Side-chain replacements in a nanobody against a DUF3456 domain-containing protein

The site on this DUF3456 domain-containing protein from Lymnaeoidea posed a mixed chemical problem. Hydrophobic side chains and an open edge of strand backbone lay among acidic and basic residues, so a binder had to cover nonpolar surface while satisfying nearby polar groups. Every structure and outcome described here came from computation, and none from experiment.

Target sequence: MNCKVVIILFLVNFTVMHAQRKKDLNEEELAKLKEQTGIDPNEVSDDAIILSPPKLTEEDEGSKFMPEAYRCDACRSMSYLFVQKFTKAEVKKKGAKLSYVEILETVEELCHDEFKEIGVKNVLGHNRFSGPGLNTAQMSGMVDAGGVWKNRMQKLCEELVGEFEEDGIYAMWDDPEMSFEADLCSSYCRNQRRANTEL

Starting nanobody: QVQLVETGGGSVQAGDSLTLSCAASERLSNINIIGWYRQVPGKEREPVAALFVATGATNYADSVEGRFTISRDNAKNTMYLRMSSLKPEDTAVYYCAALVEVAPNIAILYWGQGTQVTVSS

Predicted complex (target, then binder):
């Protein structure tokens, strides 16, 4: 069996501190890997990636609101999802603009989404927000996708609707003179010089 | 998106046995690793047991080895933690967990909401 992903769900810290691939493991660590997983290390590629769960803070686990560290990236992911929803809705109308009622329905559908696969990912030992449209979603890693992240995204969607209104968001997306992500997320990304999702 | 629901927690005496159940919304064969964690208030959530679905291999934290057994019933999409010889230090909220690889080198860790186990001396 040639397994490209070695996932150490328990006793994880024995491999995270200094190793990102199987070839970075010493003989003792390889024996522990075999003991814990039942996977013969000789059947695993030397370049196989080691995934570790992110280590969440108490704020990350308990806050009802999106932690400050993730607000910008969360908004950027939300803007991507708005683009997807509006584009799909217009395609269903053969390119015609949405009516006011259709705009309300589309935005409400997004704000009640399950936001699956959204959460925090361990990227090179650091907690990074991971979601659709972000580079972190494409990086190797394990996402901690708890129910709190869904609720925080739903709340953020409602905050944006409260600030701009549904038809305002649609108009912003539809306006060729605007940069939708930047304009939607300006207050969330203030003082952000480089988004952690670039590159 | 795997939903997980734990049941079977409760209060018992030291030396007793208790079995926790975790129902999954997906077939267990679609999950790469199933497991149990526990958390004492004010401490970090810690791993207890894991089962690697592809190999059938199990592993346990040193503090529970020989006393706890992780198992599954694929027909019911349910995983179990049989806890025997319980000690007061086993008192915690127990969470089931499922790890699903969704793309090459990208995995998602899903959690249940937890079930309380209290072991009295």
């Amino acid at each position: 069996m040639n397994c490209k992903v070695v996932i150490i769900l328990f006793l994880v810290n024995f491999t995270v501190m200094h190793a990102q691939r199987k070839k970075d493991l010493n003989e003792e660590e390889l024996a522990k890997l075999k003991e814990q997983t039942g996977i013969d290390p000789n059947e695993v590629s030397d370049d196989a990636i080691i995934l570790s769960p992110p280590k969440l803070t108490e704020e990350d686990e308990g806050s009802k609101f999106m932690p400050e560290a993730y607000r910008c990236d969360a908004c950027r992911s939300m803007s991507y999802l708005f683009v997807q929803k509006f584009t799909k809705a217009e395609v269903k109308k053969k390119g015609a603009k949405l009516s006011y009622v259709e705009i309300l329905e589309t935005v409400e559908e997004l704000c009640h989404d399950e936001f699956k696969e959204i959460g925090v990912k361990n990227v090179l030992g650091h907690n990074r927000f991971s979601g659709p449209g972000l580079n972190t979603a494409q990086m190797s890693g394990m996402v901690d996708a708890g129910g709190v992240w869904k609720n925080r995204m739903q709340k953020l969607c409602e905050e944006l609707v409260g600030e701009f209104e549904e038809d305002g968001i649609y108009a912003m997306w539809d306006d060729p003179e605007m940069s939708f992500e930047a304009d939607l997320c300006s207050s969330y990304c203030r003082n952000q010089r480089r988004a952690n999702t670039e590159l | 998106q795997v939903q997980l629901v734990e049941t079977g927690g409760g209060s018992v005496q030291a030396g007793d046995s208790l079995t926790l159940s975790c129902a999954a919304s997906e077939r267990l064969s679609n999950i790469n690793i199933i497991g149990w964690y526990r958390q004492v208030p004010g401490k970090e959530r810690e791993p207890v047991a894991a089962l690697f679905v592809a190999t059938g291999a199990t592993n346990y934290a040193d503090s529970v080895e020989g006393r706890f057994t992780i198992s599954r019933d694929n027909a019911k999409n349910t995983m179990y933690l049989r806890m025997s010889s319980l000690k007061p230090e086993d008192t915690a909220v127990y969470y089931c967990a499922a790890l699903v690889e969704v793309a090459p080198n990208i995995a998602i860790l899903y959690w249940g909401q937890g079930t309380q186990v209290t072991v009295s001396s």

Residues are numbered sequentially along each chain, without an antibody numbering scheme. In the starting model, the binder's CDR3 loop paired with the target strand through backbone hydrogen bonds from Asn105, Ala107 and Leu109 to target Gly141, Val143 and Ala145. CDR2 lay against target Gln36, Thr37 and Gly38. Each step modified the best design so far and was compared with it.

Step 1 made the replacement p.Ile108Leu in CDR3, where the isoleucine rested on target Glu117 and Val143. Introducing it raised the predicted affinity, and it was carried forward. Leucine kept both contacts, while binder Tyr110 gained target Ala145 and Gly146, and binder Gln1 left target Lys116. Moving the side-chain branch away from the backbone may have let this end of the loop settle more closely.

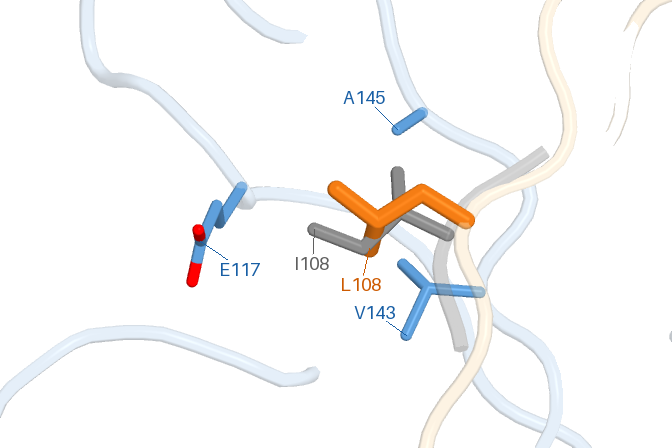
Binder p.Ile108Leu beside target Glu117, Val143 and Ala145, with the old side chain gray, the new one orange and target residues blue. Each close-up shows one of several predicted models, with close polar atoms joined by dashes; the description keeps to bonds found in a majority of the models.

Step 2 tested p.Asn59Asp in CDR2, whose asparagine lay against target Gln36. The modelled interface was far worse than that of the best design so far, and the replacement was dropped. No reliable binding arrangement emerged, leaving no contacts to interpret. The two side chains are nearly the same shape, so the cost of partly burying a negative charge was a plausible cause.

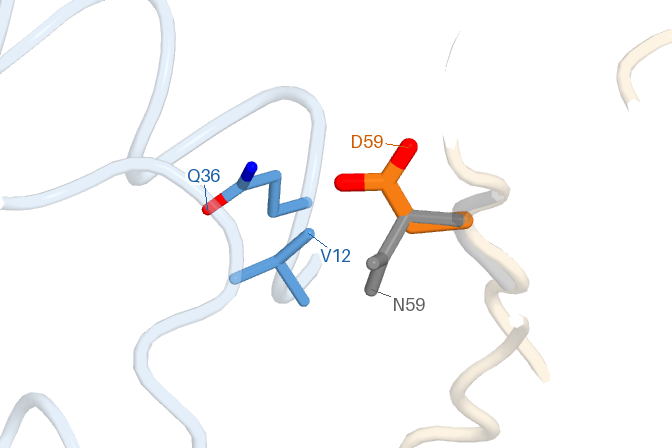
Binder p.Asn59Asp, laid onto the earlier design's pose, with target Val12 and Gln36.

Step 3 tried p.Leu109His in CDR3. The leucine covered target Met142, and its backbone bonded to target Val143 and Ala145. The replacement was predicted to disfavor complex formation strongly and was not kept. Again the binder could not be placed with confidence. A polar imidazole ring was probably a poor substitute for an aliphatic group against methionine.

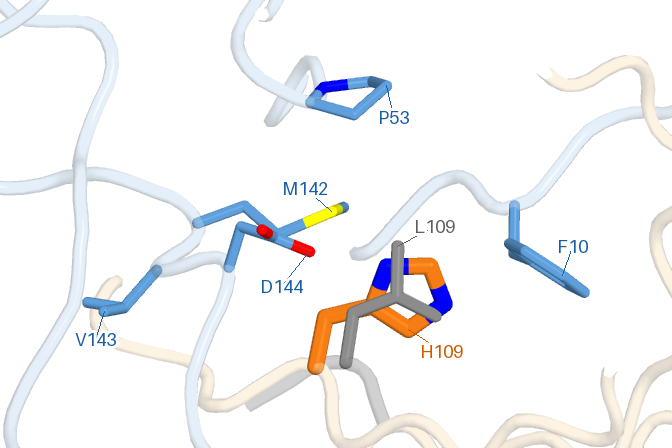
Binder p.Leu109His with target Phe10, Pro53, Met142, Val143 and Asp144.

Step 4 introduced p.Leu99Ile at another CDR3 position touching target Met142. Predicted binding went up, and this became the best design so far. Isoleucine held on to Met142 and also reached target Phe10, although binder Tyr110 lost target Gly146. Its different branching appeared to let one side chain bridge two hydrophobic residues.

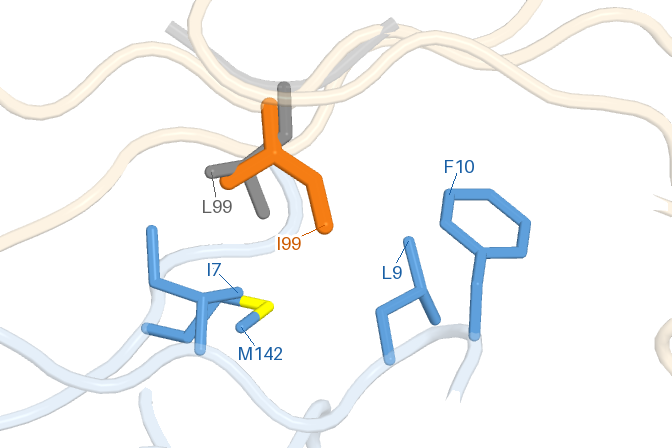
Binder p.Leu99Ile with target Ile7, Leu9, Phe10 and Met142.

Step 5 examined p.Glu101Met, at a CDR3 glutamate that by then had no consistent target partner. Introducing it left the predicted affinity about the same, so it was set aside. Methionine lay against target Val6, Ile8 and Leu51, and binder Leu108 picked up target Ala145. These nonpolar contacts looked chemically suitable, and they did not explain the lack of a gain.

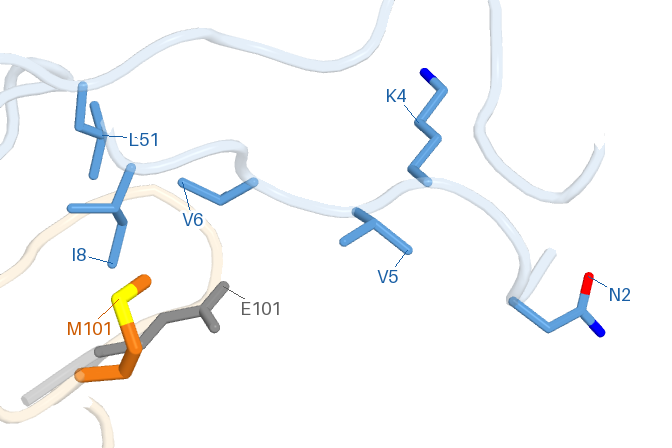
Binder p.Glu101Met with target Asn2, Lys4, Val5, Val6, Ile8 and Leu51.

Step 6 made the replacement p.Asn105Thr in CDR3. The asparagine touched and hydrogen-bonded to target Ser140, and its backbone paired with target Gly141. The computed interface was worse than that of the best design so far, and asparagine stayed. Threonine preserved all those interactions and added target Ile49, while the backbone of binder Tyr60 bonded to target Asn13. The contacts did not account for the decline, though a residue branched next to the backbone may have suited the loop less well.

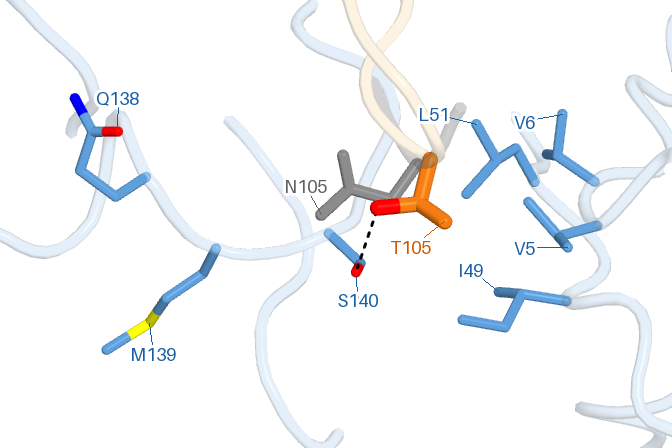
Binder p.Asn105Thr with target Val5, Val6, Ile49, Leu51, Gln138, Met139 and Ser140.

Step 7 combined p.Ala50Lys in CDR2, where alanine touched target Phe10, with p.Glu101Tyr at the unpartnered CDR3 glutamate. The pair was predicted to disfavor complex formation and was discarded. Lysine bonded to the backbone of target Thr37, tyrosine met target Val6, and the binder shifted. Binder Pro47 and Tyr110 gained contacts, but positions 33 and 50 left target Phe10, and Phe52 and Thr55 lost their hold on target Thr37. A long, charged side chain may have been unwelcome beside Phe10, but neither replacement was tested alone.

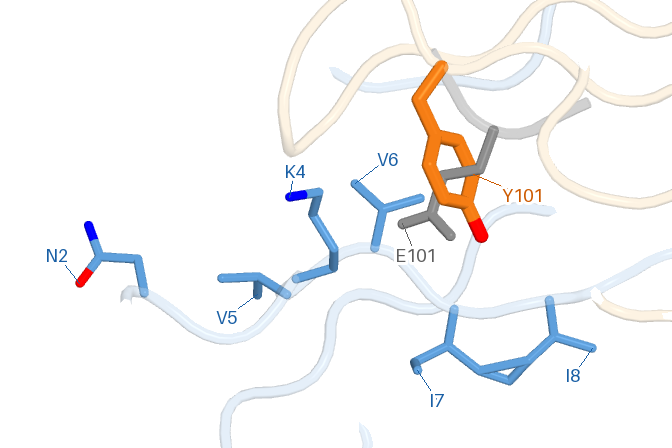
Binder p.Glu101Tyr with target Asn2, Lys4, Val5, Val6, Ile7 and Ile8.

Step 8 paired p.Phe52Leu in CDR2 with p.Leu109Phe in CDR3. The old residues rested on target Thr37 and Met142, respectively, and position 109 also took part in the strand pairing. Predicted binding went down sharply, and neither was retained. Phe109 kept the pairing and touched target Pro53, Met142 and Asp144, and binder Glu44 formed a salt bridge with target Lys55. Leu52 found no lasting partner, however, and binder Thr55 and Ala57 came away from target Thr37 and Gly38. The loosened CDR2, an oversized ring at 109, or both could have been responsible.

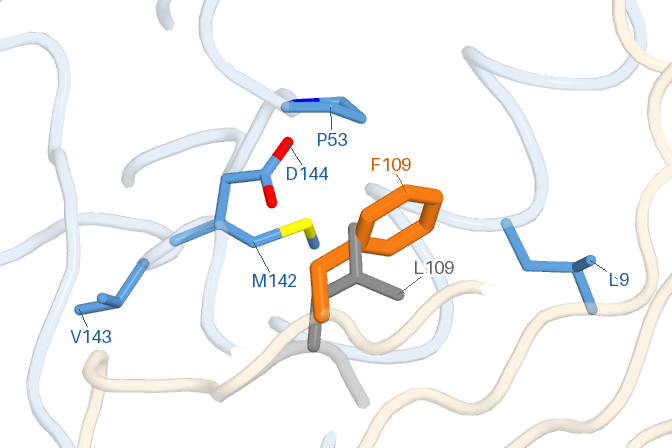
Binder p.Leu109Phe with target Leu9, Pro53, Met142, Val143 and Asp144.

Step 9 tested p.Pro104Leu in CDR3, where proline only grazed target Val5. Introducing it lowered the predicted affinity, so proline remained. Leucine merely brushed target Lys4. Binder Glu44, Asp62 and Glu101 gained contacts, but Asn105 lost its hydrogen bond to target Ser140. Proline restricts the backbone, and its value here probably lay in shaping the loop ahead of the paired strand.

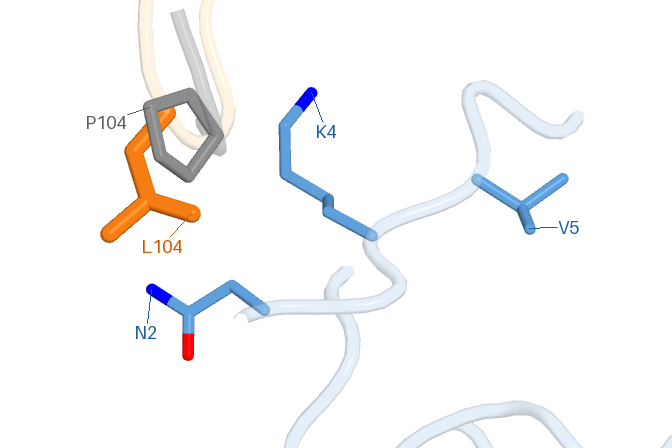
Binder p.Pro104Leu with target Asn2, Lys4 and Val5.

Step 10 brought together p.Thr55Arg in CDR2 and p.Ile106Pro in CDR3. The threonine bonded to the backbone of target Thr37 and touched Gly38, while the isoleucine lightly skirted several target residues, including Gln138, Met139 and Gly141. The modelled interface was far worse than that of the best design so far, and both were dropped. Arginine bonded to the Gly38 backbone instead, and proline only just reached Gly141. Binder Ala57 left target Thr37, and Asn105 lost both its packing on target Ser140 and its backbone bond to Gly141. Proline may have distorted the start of the pairing, although a contribution from arginine could not be excluded.

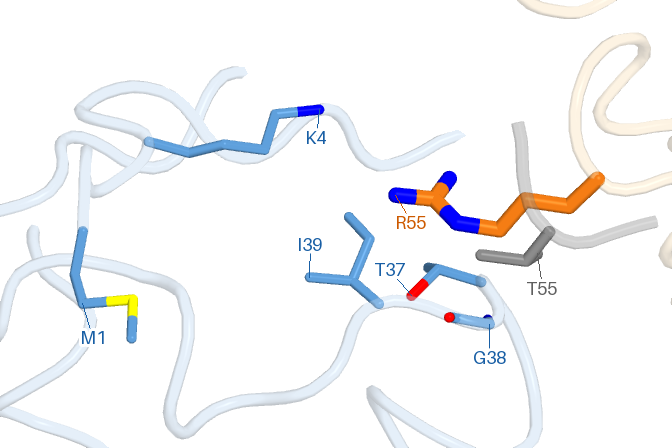
Binder p.Thr55Arg with target Met1, Lys4, Thr37, Gly38 and Ile39.

Step 11 combined p.Thr58Asp, at a CDR2 residue in faint contact with target Gln36, and p.Asn105Lys, at the CDR3 residue bonded to target Ser140 and Gly141. The pair was predicted to leave complex formation essentially unaffected and was not carried forward. Aspartate remained peripheral. Lysine kept the Gly141 backbone bond and lay along target Val5, Val6, Ile49 and Ser140, without the hydrogen bond to the serine. Binder Ile33 and Arg45 also gained contacts. The extra packing may have offset the lost bond, though the two replacements could have masked each other.

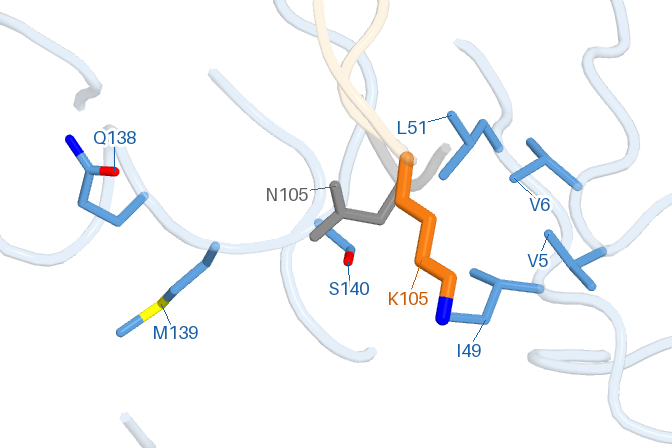
Binder p.Asn105Lys with target Val5, Val6, Ile49, Leu51, Gln138, Met139 and Ser140.

Step 12 joined p.Glu101Met with p.Leu109Ile, replacing the unpartnered glutamate and the strand-paired leucine over target Met142. Predicted binding went up, and both entered the best design so far. Met101 touched target Ile8, and Ile109 kept the backbone bonds while contacting target Pro53, Met142 and Asp144. The binder shifted, bringing its Glu44 into a salt bridge with target Lys55 and its Pro47 onto target Gln36. Binder Ile33 left target Phe10, and Phe52 and Thr55 released target Thr37, so those contacts were evidently dispensable in this pose. Because methionine alone had made little difference, the gain probably came from isoleucine or from the combination. Phenylalanine had reached the same target residues in step 8, which hinted that a compact, strand-favoring shape mattered more than reach.

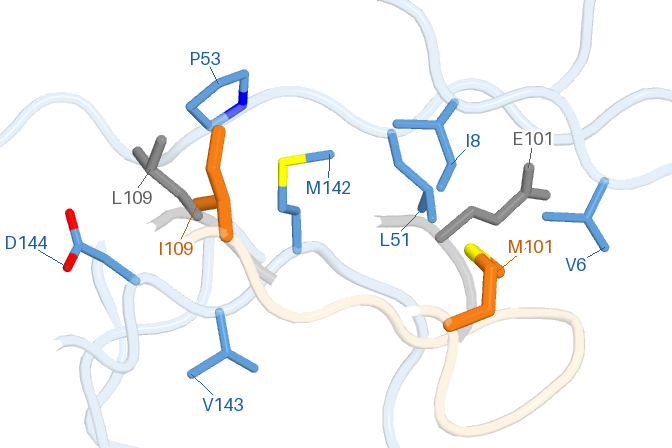
Binder p.Leu109Ile and p.Glu101Met with target Val6, Ile8, Leu51, Pro53, Met142, Val143 and Asp144.

Step 13 tried p.Leu108Tyr in CDR3, where leucine now lay on target Glu117, Val143 and Ala145. Introducing it kept the predicted affinity about level, and leucine was retained. Tyrosine preserved those contacts and added a hydrogen bond to the Glu117 backbone. The position seemed to have room for a ring, and the new bond may simply have replaced one to water.

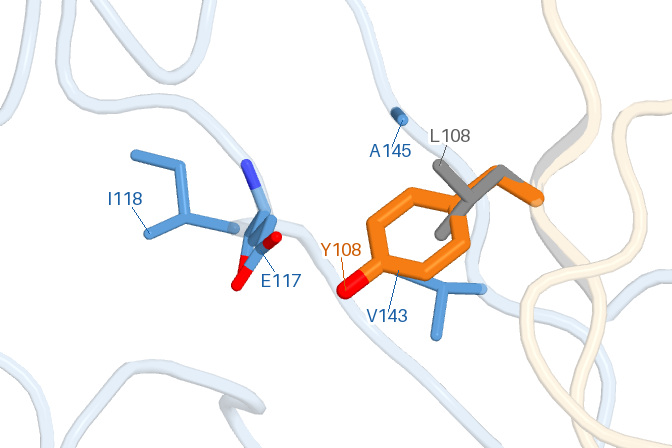
Binder p.Leu108Tyr with target Glu117, Ile118, Val143 and Ala145.

Step 14 made the replacement p.Ala107Val in CDR3. The alanine touched target Met142 and formed backbone bonds with target Gly141 and Val143. The computed interface was worse than that of the best design so far, so alanine stayed. Valine kept these interactions and reached target Ile7 and Leu51, but binder Ile99 lost target Met142 and Ile109 lost target Pro53. The added bulk seemed to displace neighbors that were already well seated.

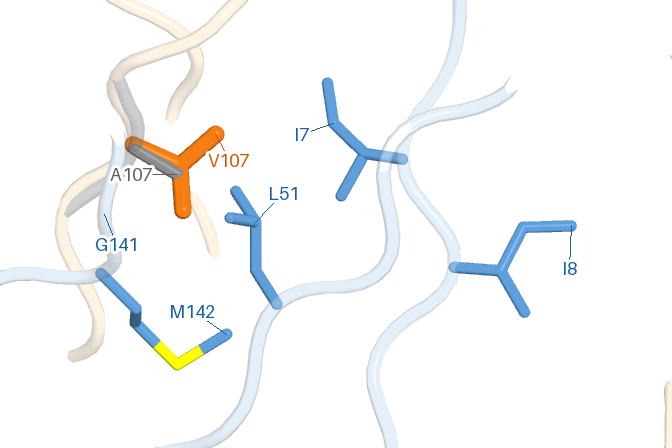
Binder p.Ala107Val with target Ile7, Ile8, Leu51, Gly141 and Met142.

Step 15 tested p.Tyr110Arg in CDR3, where tyrosine rested on target Ala145. The replacement was predicted to disfavor complex formation and was dropped. Arginine bonded to the Ala145 backbone and touched target Gly146, but no longer packed on the alanine. An exposed hydrogen bond may have been poor compensation for losing the ring's flat cover.

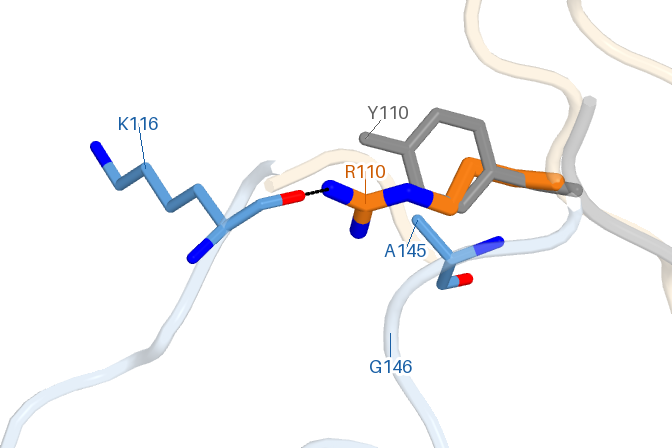
Binder p.Tyr110Arg with target Lys116, Ala145 and Gly146.

The best design overall was the one from step 12, carrying p.Leu99Ile, p.Glu101Met, p.Ile108Leu and p.Leu109Ile. It was predicted to bind far better than the starting nanobody, and its interface was modelled with confidence.

Final nanobody: QVQLVETGGGSVQAGDSLTLSCAASERLSNINIIGWYRQVPGKEREPVAALFVATGATNYADSVEGRFTISRDNAKNTMYLRMSSLKPEDTAVYYCAAIVMVAPNIALIYWGQGTQVTVSS

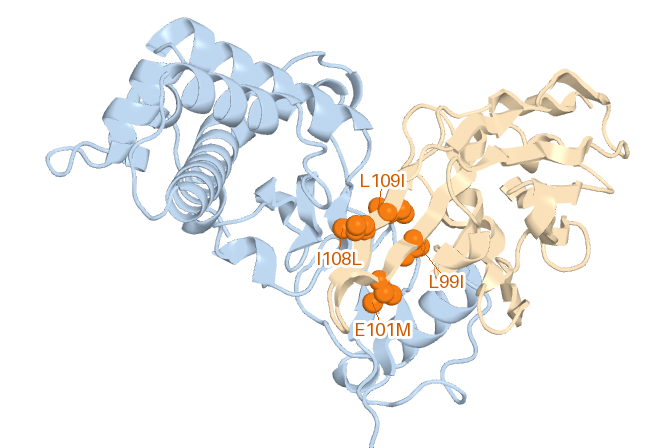
The whole final complex, with the target pale blue, the binder pale orange and side chains that differ from the start as orange spheres.

The predictions favored a binder whose CDR3 backbone, at positions 105, 107 and 109, paired with target Gly141, Val143 and Ala145. Around target Met142 they favored closely fitted aliphatic side chains: isoleucine at 99, reaching target Phe10, a small alanine at 107, and isoleucine at 109, alongside methionine at 101. Leucine or tyrosine suited 108 over target Val143, tyrosine suited 110 over target Ala145, and proline at 104 and asparagine at 105 were worth keeping. The framework supplied much of the remaining interface, with binder Tyr37 and Pro47 on target Phe10 and Val12, Trp111 on target Pro53 and Asp144, and salt bridges from Glu44, Arg45 and Asp62 to target Lys55, Glu61 and Lys34, respectively.

The predictions argued against aspartate at binder position 59, histidine at 109, extra bulk at 107, leucine at 104, threonine at 105 and arginine at 110. Lysine at 50, proline at 106 and phenylalanine at 109 were suspect, though each was tested only in a pair. Added contacts were no guarantee of better predicted binding, and every gain included a change of branching in an aliphatic side chain that already touched the target strand.